Biochemist: The target is an iron-sulfur cluster assembly protein from Desmospora: MEVIIEPNTHQRLMECRPTTDAALRLAALHEGCGCGATLLYEMNWDLPQPDDLRQEVGSITVVVDRESALYFDSTLQVEHLPDANGFSLKSANQIYLSNTAL

The starting antibody Fv, with heavy (HC) and light (LC) chains each numbered sequentially, is: VH: EVKLVESGGGLVKPGGSLKLSCAASGFTISKYAMSWVRQTADKRLEWVASISRSGNTYYSGSVKGRFTISRDIARNILYLQMSSLRSEDTAMYYCARGGYSGRSLQHWGQGTLVTVSS VL: DVVVTQTPLSLPVSLGDQASISCRSSEVVPDLAGLYFLEWYLQKPGQSPKLLIYKASLRAPGVPDRFSGSGSGTDFTLKISRVEAEDLGVYYCFDDREGLAKFGGGTKLEIK

Predicted starting complex, target first:
Amino acid sequence: MEVIIEPNTHQRLMECRPTTDAALRLAALHEGCGCGATLLYEMNWDLPQPDDLRQEVGSITVVVDRESALYFDSTLQVEHLPDANGFSLKSANQIYLSNTAL
Amino acid sequence: EVKLVESGGGLVKPGGSLKLSCAASGFTISKYAMSWVRQTADKRLEWVASISRSGNTYYSGSVKGRFTISRDIARNILYLQMSSLRSEDTAMYYCARGGYSGRSLQHWGQGTLVTVSS
Amino acid sequence: DVVVTQTPLSLPVSLGDQASISCRSSEVVPDLAGLYFLEWYLQKPGQSPKLLIYKASLRAPGVPDRFSGSGSGTDFTLKISRVEAEDLGVYYCFDDREGLAKFGGGTKLEIK
């Protein structure tokens, strides 16, 4: 898995990061209630965990838990959306998050 | 390092109450599903209760209405309030943490023993 | 209510043998994109249970590749290709559907 963060987005992430040891967590969550259940995607700051898949992108540590990794494409892009003051997460094939606050 | 330390077990009479605690460290308890699992003397495992990341609670049929799972997010502690205890509730009670996105029980504590006996 | 049945209850082996443990749920185990919510745990004497297999077929980190999980629907299998002394203990399958999670009754893997 490869996460691409362009320099402008990287700078915005550094400004939003709550502590220097916080990692950017990308997750695919399964809602447990049966009817209509779908994957819910999340991007948020968290402490790294021992079994996380890790990638350093500049000064940002990106982490993905192994179960979430099963639901992401191999190349992901995190992008700052200045007009919405939020971030997107996508691949060439799919938009996982169109806009989320960090 | 993820750690889970259970406490609060002991001897209690039928009909009595007991509150178990699980002190968590190395992760933020509100970001993971948390569960209680018990093991009886015959080595059977029984899922007891879970609390989801969003705070939804789930109970096995054997304890529903008698046990309450809860958490103190500020102190990073999981609880199991047990009431109307029965002899069949005698077991080792484990605290367990799910994965970030799933319910597989990736980390377990050492357990705390509850004995329900007259 | 979901009933999860494990067979056999006791599995005596010689070291180096293959071992096979069956898990059957009374209801179709939930899946997401073919990844079933079923796990296998090993409890060694004096220890807490430890995750071996998740999503029916995926090995947890650090688990040797002699362990393999398979199955779908209601029927699942754990296989050990060559049993080693460290593999002895009680194996549990777990239907981890939200709100109705159930363990199997356990299978004790022990020396003949």

All structures and binding effects discussed here are computed, not measured.

Is the variant with HC S101H and LC P61K a weaker or stronger partner for the target?

Structural biologist: Far weaker, the prediction says. HC Ser101 rests against target Leu29 and hydrogen-bonds to Asp65 and Ser68, while LC Pro61 touches target Asp51. The variant cannot be placed reliably. Histidine may be too bulky for the serine's polar niche, though either mutation could be responsible.

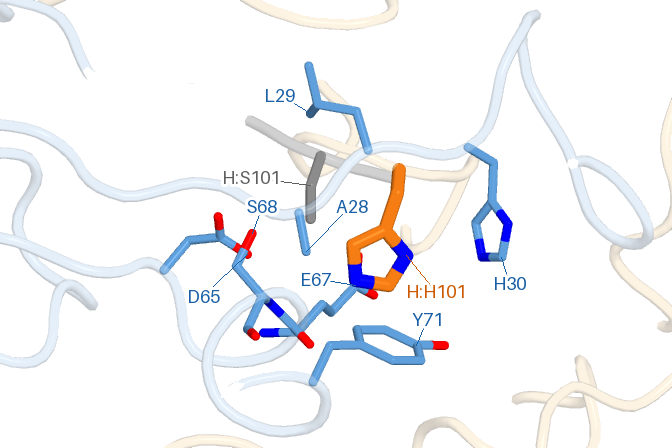
HC S101H near target Leu29, Asp65 and Ser68, with the old side chain gray, the new one orange and target residues blue. Only one of the repeated predictions is pictured each time, with dashes for its possible hydrogen bonds; only those that persist from model to model count as bonds in the text.

Biochemist: Would HC Y32K, HC R53K and LC L35V make it bind any differently?

Structural biologist: Yes, predicted binding is much weaker, with no dependable arrangement. Originally, HC Tyr32 lies against target Gln49, LC Leu35 against target Leu70 and Tyr71, and HC Arg53 touches target Leu29 while forming a salt bridge with Glu42. Lysine keeps arginine's charge but not its reach, and the other replacements may lose packing.

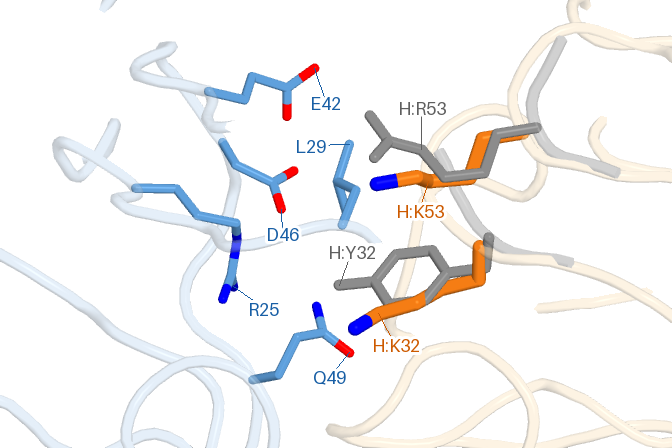
HC R53K and HC Y32K, overlaid on the earlier pose, near target Leu29, Glu42 and Gln49.

Biochemist: Were the binder to carry HC Y100N and LC P61E, how would it fare?

Structural biologist: Likely far worse, and its placement becomes uncertain. HC Tyr100 contacts target Arg25, Ala27, Leu29, Glu42 and Asp65, and hydrogen-bonds to Glu42. Asparagine probably cannot span that patch, and LC Glu61 could be repelled by target Asp51.

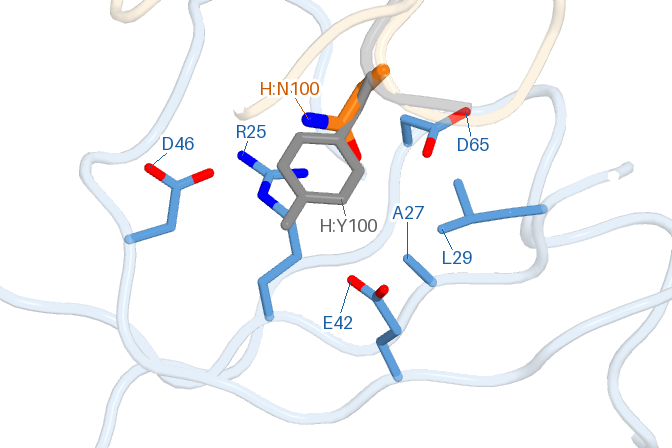
HC Y100N beside target Arg25, Ala27, Leu29, Glu42 and Asp65.

Biochemist: What is your verdict on LC L32A with LC Y54Q: help, hindrance or neither?

Structural biologist: Neither, really, as modelled. LC Ala32 gives up the leucine's contacts with target His30, Leu39 and Tyr71, but LC Asp31 gains hydrogen bonds to target His30 and Tyr71, perhaps compensating. LC Gln54 hydrogen-bonds to target Glu67, where the tyrosine only leaned. Some HC contacts with target Gln49 and Pro50 disappear. The starting sequence remains the best design so far.

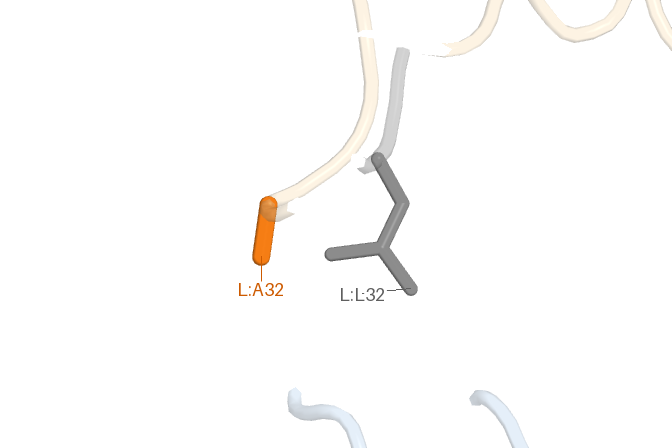
LC L32A, with the old binder overlaid on the new pose and no target residue close enough to draw.

Biochemist: Do HC Y100Q, G102Y and S104Y leave binding intact?

Structural biologist: No, they are predicted to impair it severely, leaving no trustworthy complex. Besides removing the broadly engaged HC Tyr100 ring, this step alters CDR-H3 where it hydrogen-bonds to target Glu67, through HC Ser104 and the HC Gly102 backbone. Tyrosines may crowd those positions.

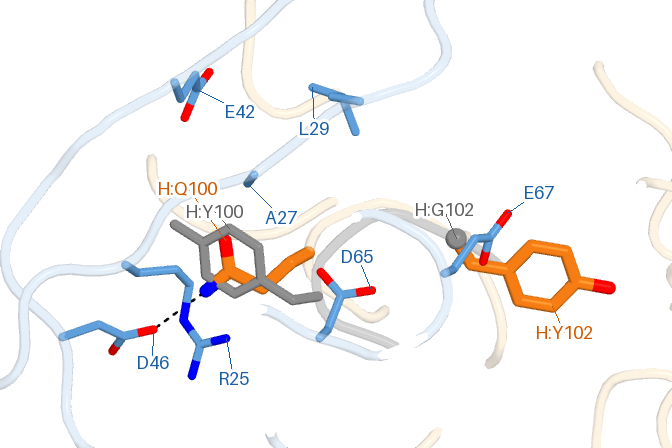
HC Y100Q and HC G102Y near target Leu29, Glu42, Asp65 and Glu67.

Biochemist: Do HC R53S, HC S101V and LC L58D make a weaker or stronger partner?

Structural biologist: A far weaker one is expected, with no clear binding mode. HC Ser53 cannot form the salt bridge to target Glu42, and HC Val101 lacks a hydroxyl for target Asp65 and Ser68. LC Asp58 puts charge where leucine met target Leu70. Any of these could matter.

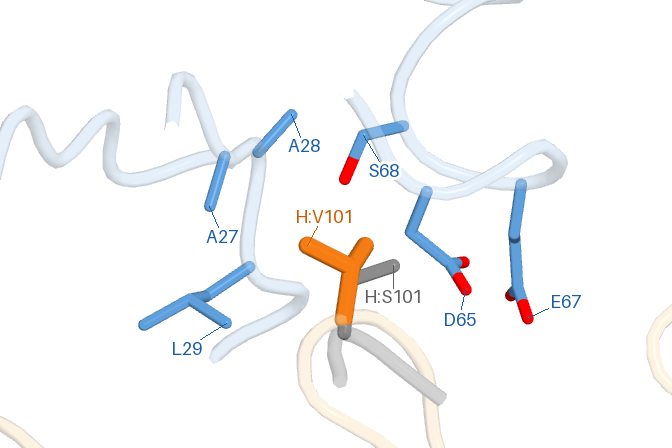
HC S101V beside target Leu29, Asp65 and Ser68.

Biochemist: Would HC R53H with HC G102N change binding?

Structural biologist: Yes, computed binding drops sharply, and the docking is unresolved. Histidine is shorter than arginine and mostly neutral, so probably a poor partner for target Glu42. Replacing the glycine might also distort the backbone that meets target Glu67.

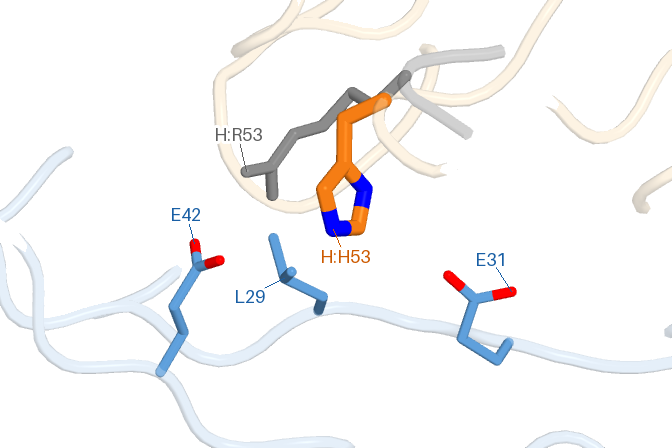
HC R53H near target Leu29, Glu31 and Glu42.

Biochemist: With HC Y100L, LC L32I and LC P61Y, how would the binder fare?

Structural biologist: Likely much worse, without a reliable structure to inspect. Leucine is hydrophobic but lacks the ring and hydroxyl that HC Tyr100 offers target Leu29 and Glu42. I suspect that loss, though the LC mutations, at sites touching target Tyr71 and Asp51, are not separated from it.

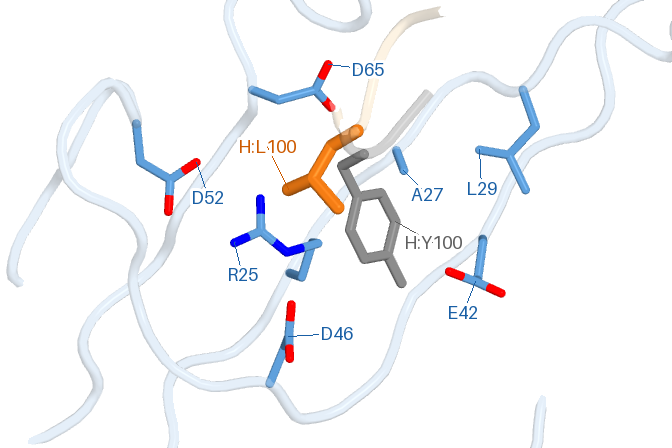
HC Y100L, overlaid on the earlier pose, near target Arg25, Leu29 and Glu42.

Biochemist: Are HC S52Y and LC L58Y a help, a hindrance or neither?

Structural biologist: A predicted help, and both are carried forward. In CDR-H2, HC Ser52 has no steady contact, whereas tyrosine just grazes target Glu31 and Gly32. LC Tyr58 keeps the leucine's contact with target Leu70. Nearby, LC Lys55 gains a hydrogen bond to target His30, a salt bridge to Glu67 and contact with Leu70. The benefit may be partly indirect, and neither mutation can take sole credit.

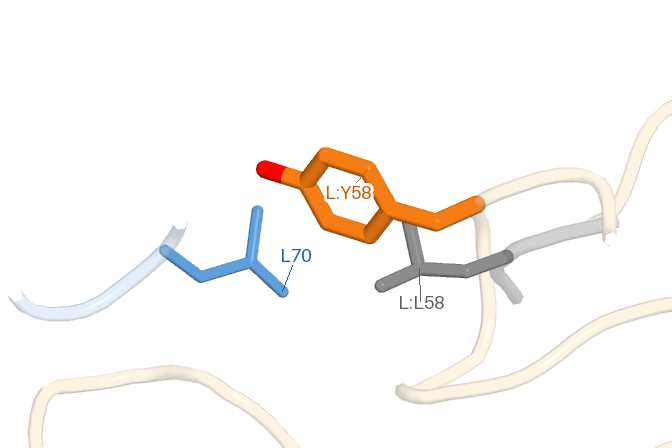
LC L58Y beside target Leu70.

Biochemist: On this new background, do HC R53M and LC P61R leave binding intact?

Structural biologist: No, modelled binding suffers badly, and no convincing complex emerges. Methionine might still touch target Leu29 but has no charge for Glu42. LC Pro61 now sits against target Asp51 and Arg66, where arginine might be crowded or repelled.

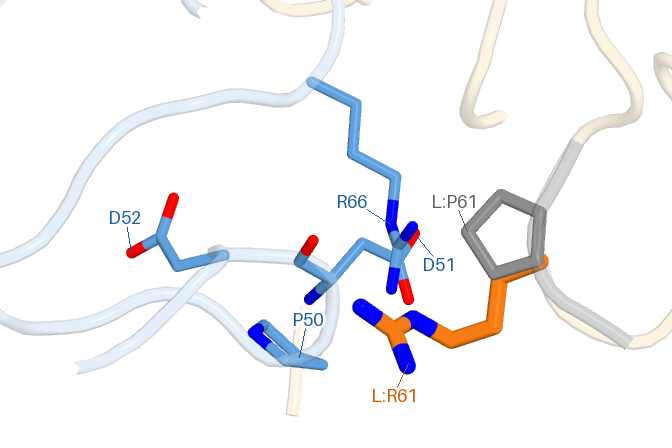
LC P61R, overlaid on the earlier pose, near target Asp51 and Arg66.

Biochemist: Is the HC S54Y, LC F37Y variant a weaker or stronger partner?

Structural biologist: Far weaker by prediction, with its position unclear. Beforehand, HC Ser54 has no steady contact and LC Phe37 leans on target His30. Both replacements add bulk, but the contacts do not explain so large a loss.

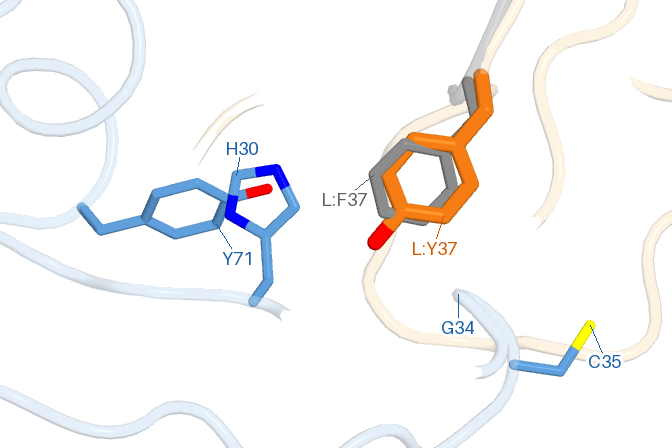
LC F37Y, overlaid on the earlier pose, near target His30, Cys35 and Tyr71.

Biochemist: Would HC Y52R, S54N and S101W make it bind any differently?

Structural biologist: Yes, much more weakly in the prediction, which finds no secure fit. The CDR-H2 positions have little or no contact to lose. HC Ser101, however, now hydrogen-bonds through its backbone to target His30, besides engaging Leu29, Asp65 and Ser68. Tryptophan probably cannot fit so close in, although its effect is not isolated.

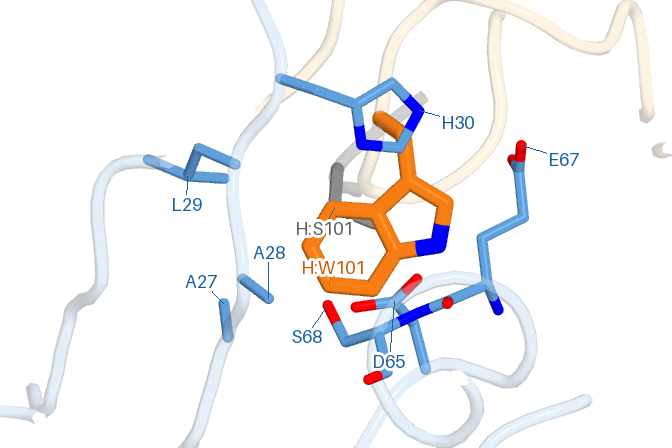
HC S101W, overlaid on the earlier pose, near target Leu29, His30, Asp65 and Ser68.

Biochemist: Were it to carry HC Y32K, LC P61D and LC E98Y, how would it fare?

Structural biologist: Likely worse than the best design so far. HC Lys32 loses contact with target Gln49, and LC Asp61 with target Asp51 and Arg66. LC Glu98 hydrogen-bonds to the backbone of target Gly32 and Cys33, whereas tyrosine rests on Gly36. The binder shifts: HC Tyr58 reaches target Glu31 and Gly32, but HC Arg97 lets go of target Gln49, and HC Tyr100 loses its packing with target Leu29 and its hydrogen bond to Glu42. The losses seem to outweigh the gains.

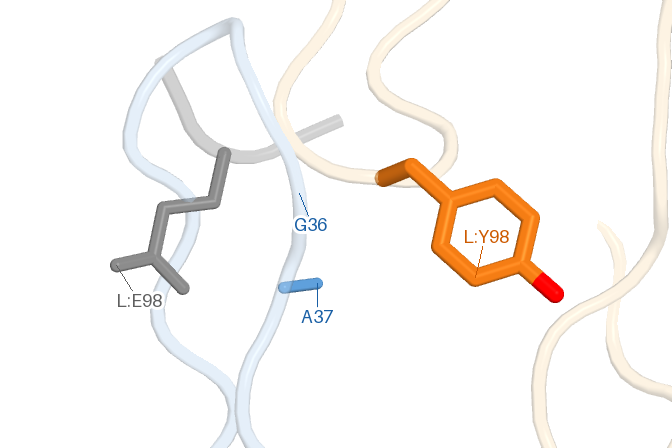
LC E98Y near target Gly36 and Ala37, with the old binder overlaid on the new pose.

Biochemist: Your verdict on HC I29F, LC L32I and LC A33K?

Structural biologist: A help, as computed, and all three are kept. LC Ile32 retains contact with target His30 and Tyr71, adds Gly36 and Leu39, and hydrogen-bonds through its backbone to Tyr71. LC Lys33 touches target Tyr71, as alanine does. Neither residue at HC position 29 makes steady contact. A snugger CDR-L1 is a plausible but unproven cause. This also suggests that LC L32I is not the culprit in its earlier combination.

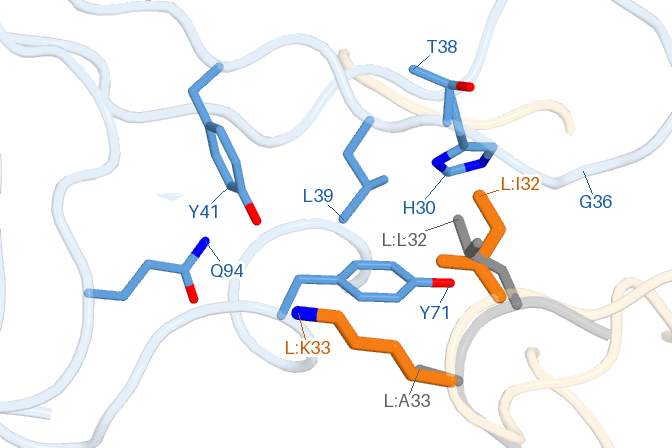
LC L32I and LC A33K near target His30, Gly36, Leu39 and Tyr71.

Biochemist: Do HC G98L, HC S104T and LC D96N leave binding intact?

Structural biologist: No, they are expected to impair it. HC Thr104 keeps the hydrogen bond to target Glu67 and adds packing there, while the other two sites lack steady contacts before and after. Elsewhere, HC Tyr58 gains contact with target Gly32, and HC Arg103 with target His30. HC Ser101 gains a hydrogen bond to target Glu67 but loses its Leu29 contact, its bond to Ser68 and a backbone bond to His30. Disturbing that serine may be the cost.

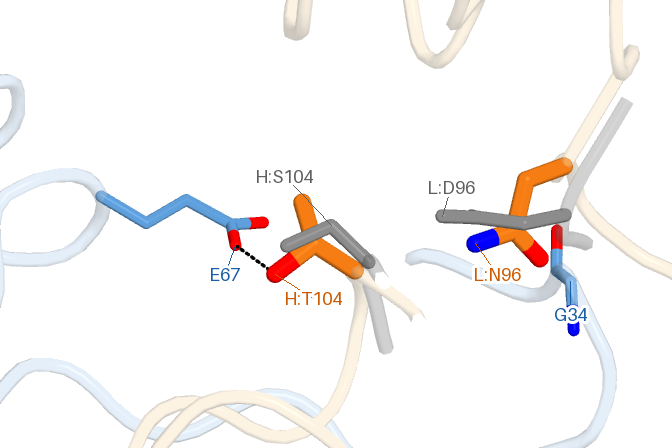
HC S104T and LC D96N with target Gly34 and Glu67.

Biochemist: Which design comes out best overall?

Structural biologist: The one carrying HC I29F and S52Y with LC L32I, A33K and L58Y. It is predicted to bind far better than the start, with moderate confidence in its interface: VH: EVKLVESGGGLVKPGGSLKLSCAASGFTFSKYAMSWVRQTADKRLEWVASIYRSGNTYYSGSVKGRFTISRDIARNILYLQMSSLRSEDTAMYYCARGGYSGRSLQHWGQGTLVTVSS VL: DVVVTQTPLSLPVSLGDQASISCRSSEVVPDIKGLYFLEWYLQKPGQSPKLLIYKASYRAPGVPDRFSGSGSGTDFTLKISRVEAEDLGVYYCFDDREGLAKFGGGTKLEIK

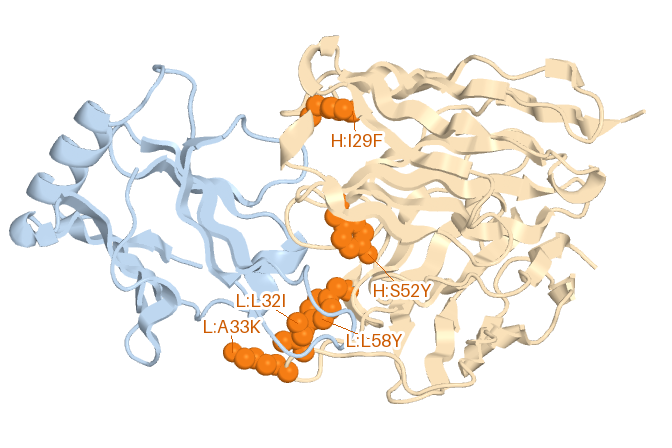
The final complex, with the target pale blue, the binder pale orange and side chains that differ from the start as orange spheres.

Biochemist: What does this target want from a binder?

Structural biologist: The predictions favor tyrosine at HC 100, spread over target Leu29 and its neighbours, a small hydroxyl-bearing serine at HC 101 for target Asp65 and Ser68, and arginine at HC 53 for target Glu42. Every variant replacing one of these fares far worse, though always alongside other mutations.

Around that core, they favor hydrophobic or aromatic side chains at LC 32, 35, 37 and 58 against target His30, Leu39, Leu70 and Tyr71. Hydrogen-bond donors such as HC Ser104 and the positive LC Lys55 suit target Glu67, while HC Tyr52 and LC Glu98 meet the target loop from Glu31 to Cys33. HC Tyr32 and LC Pro61 seem worth keeping at the edge. Above all, the predictions argue against enlarging the small CDR-H3 residues or giving up the side chains that hold target Glu42.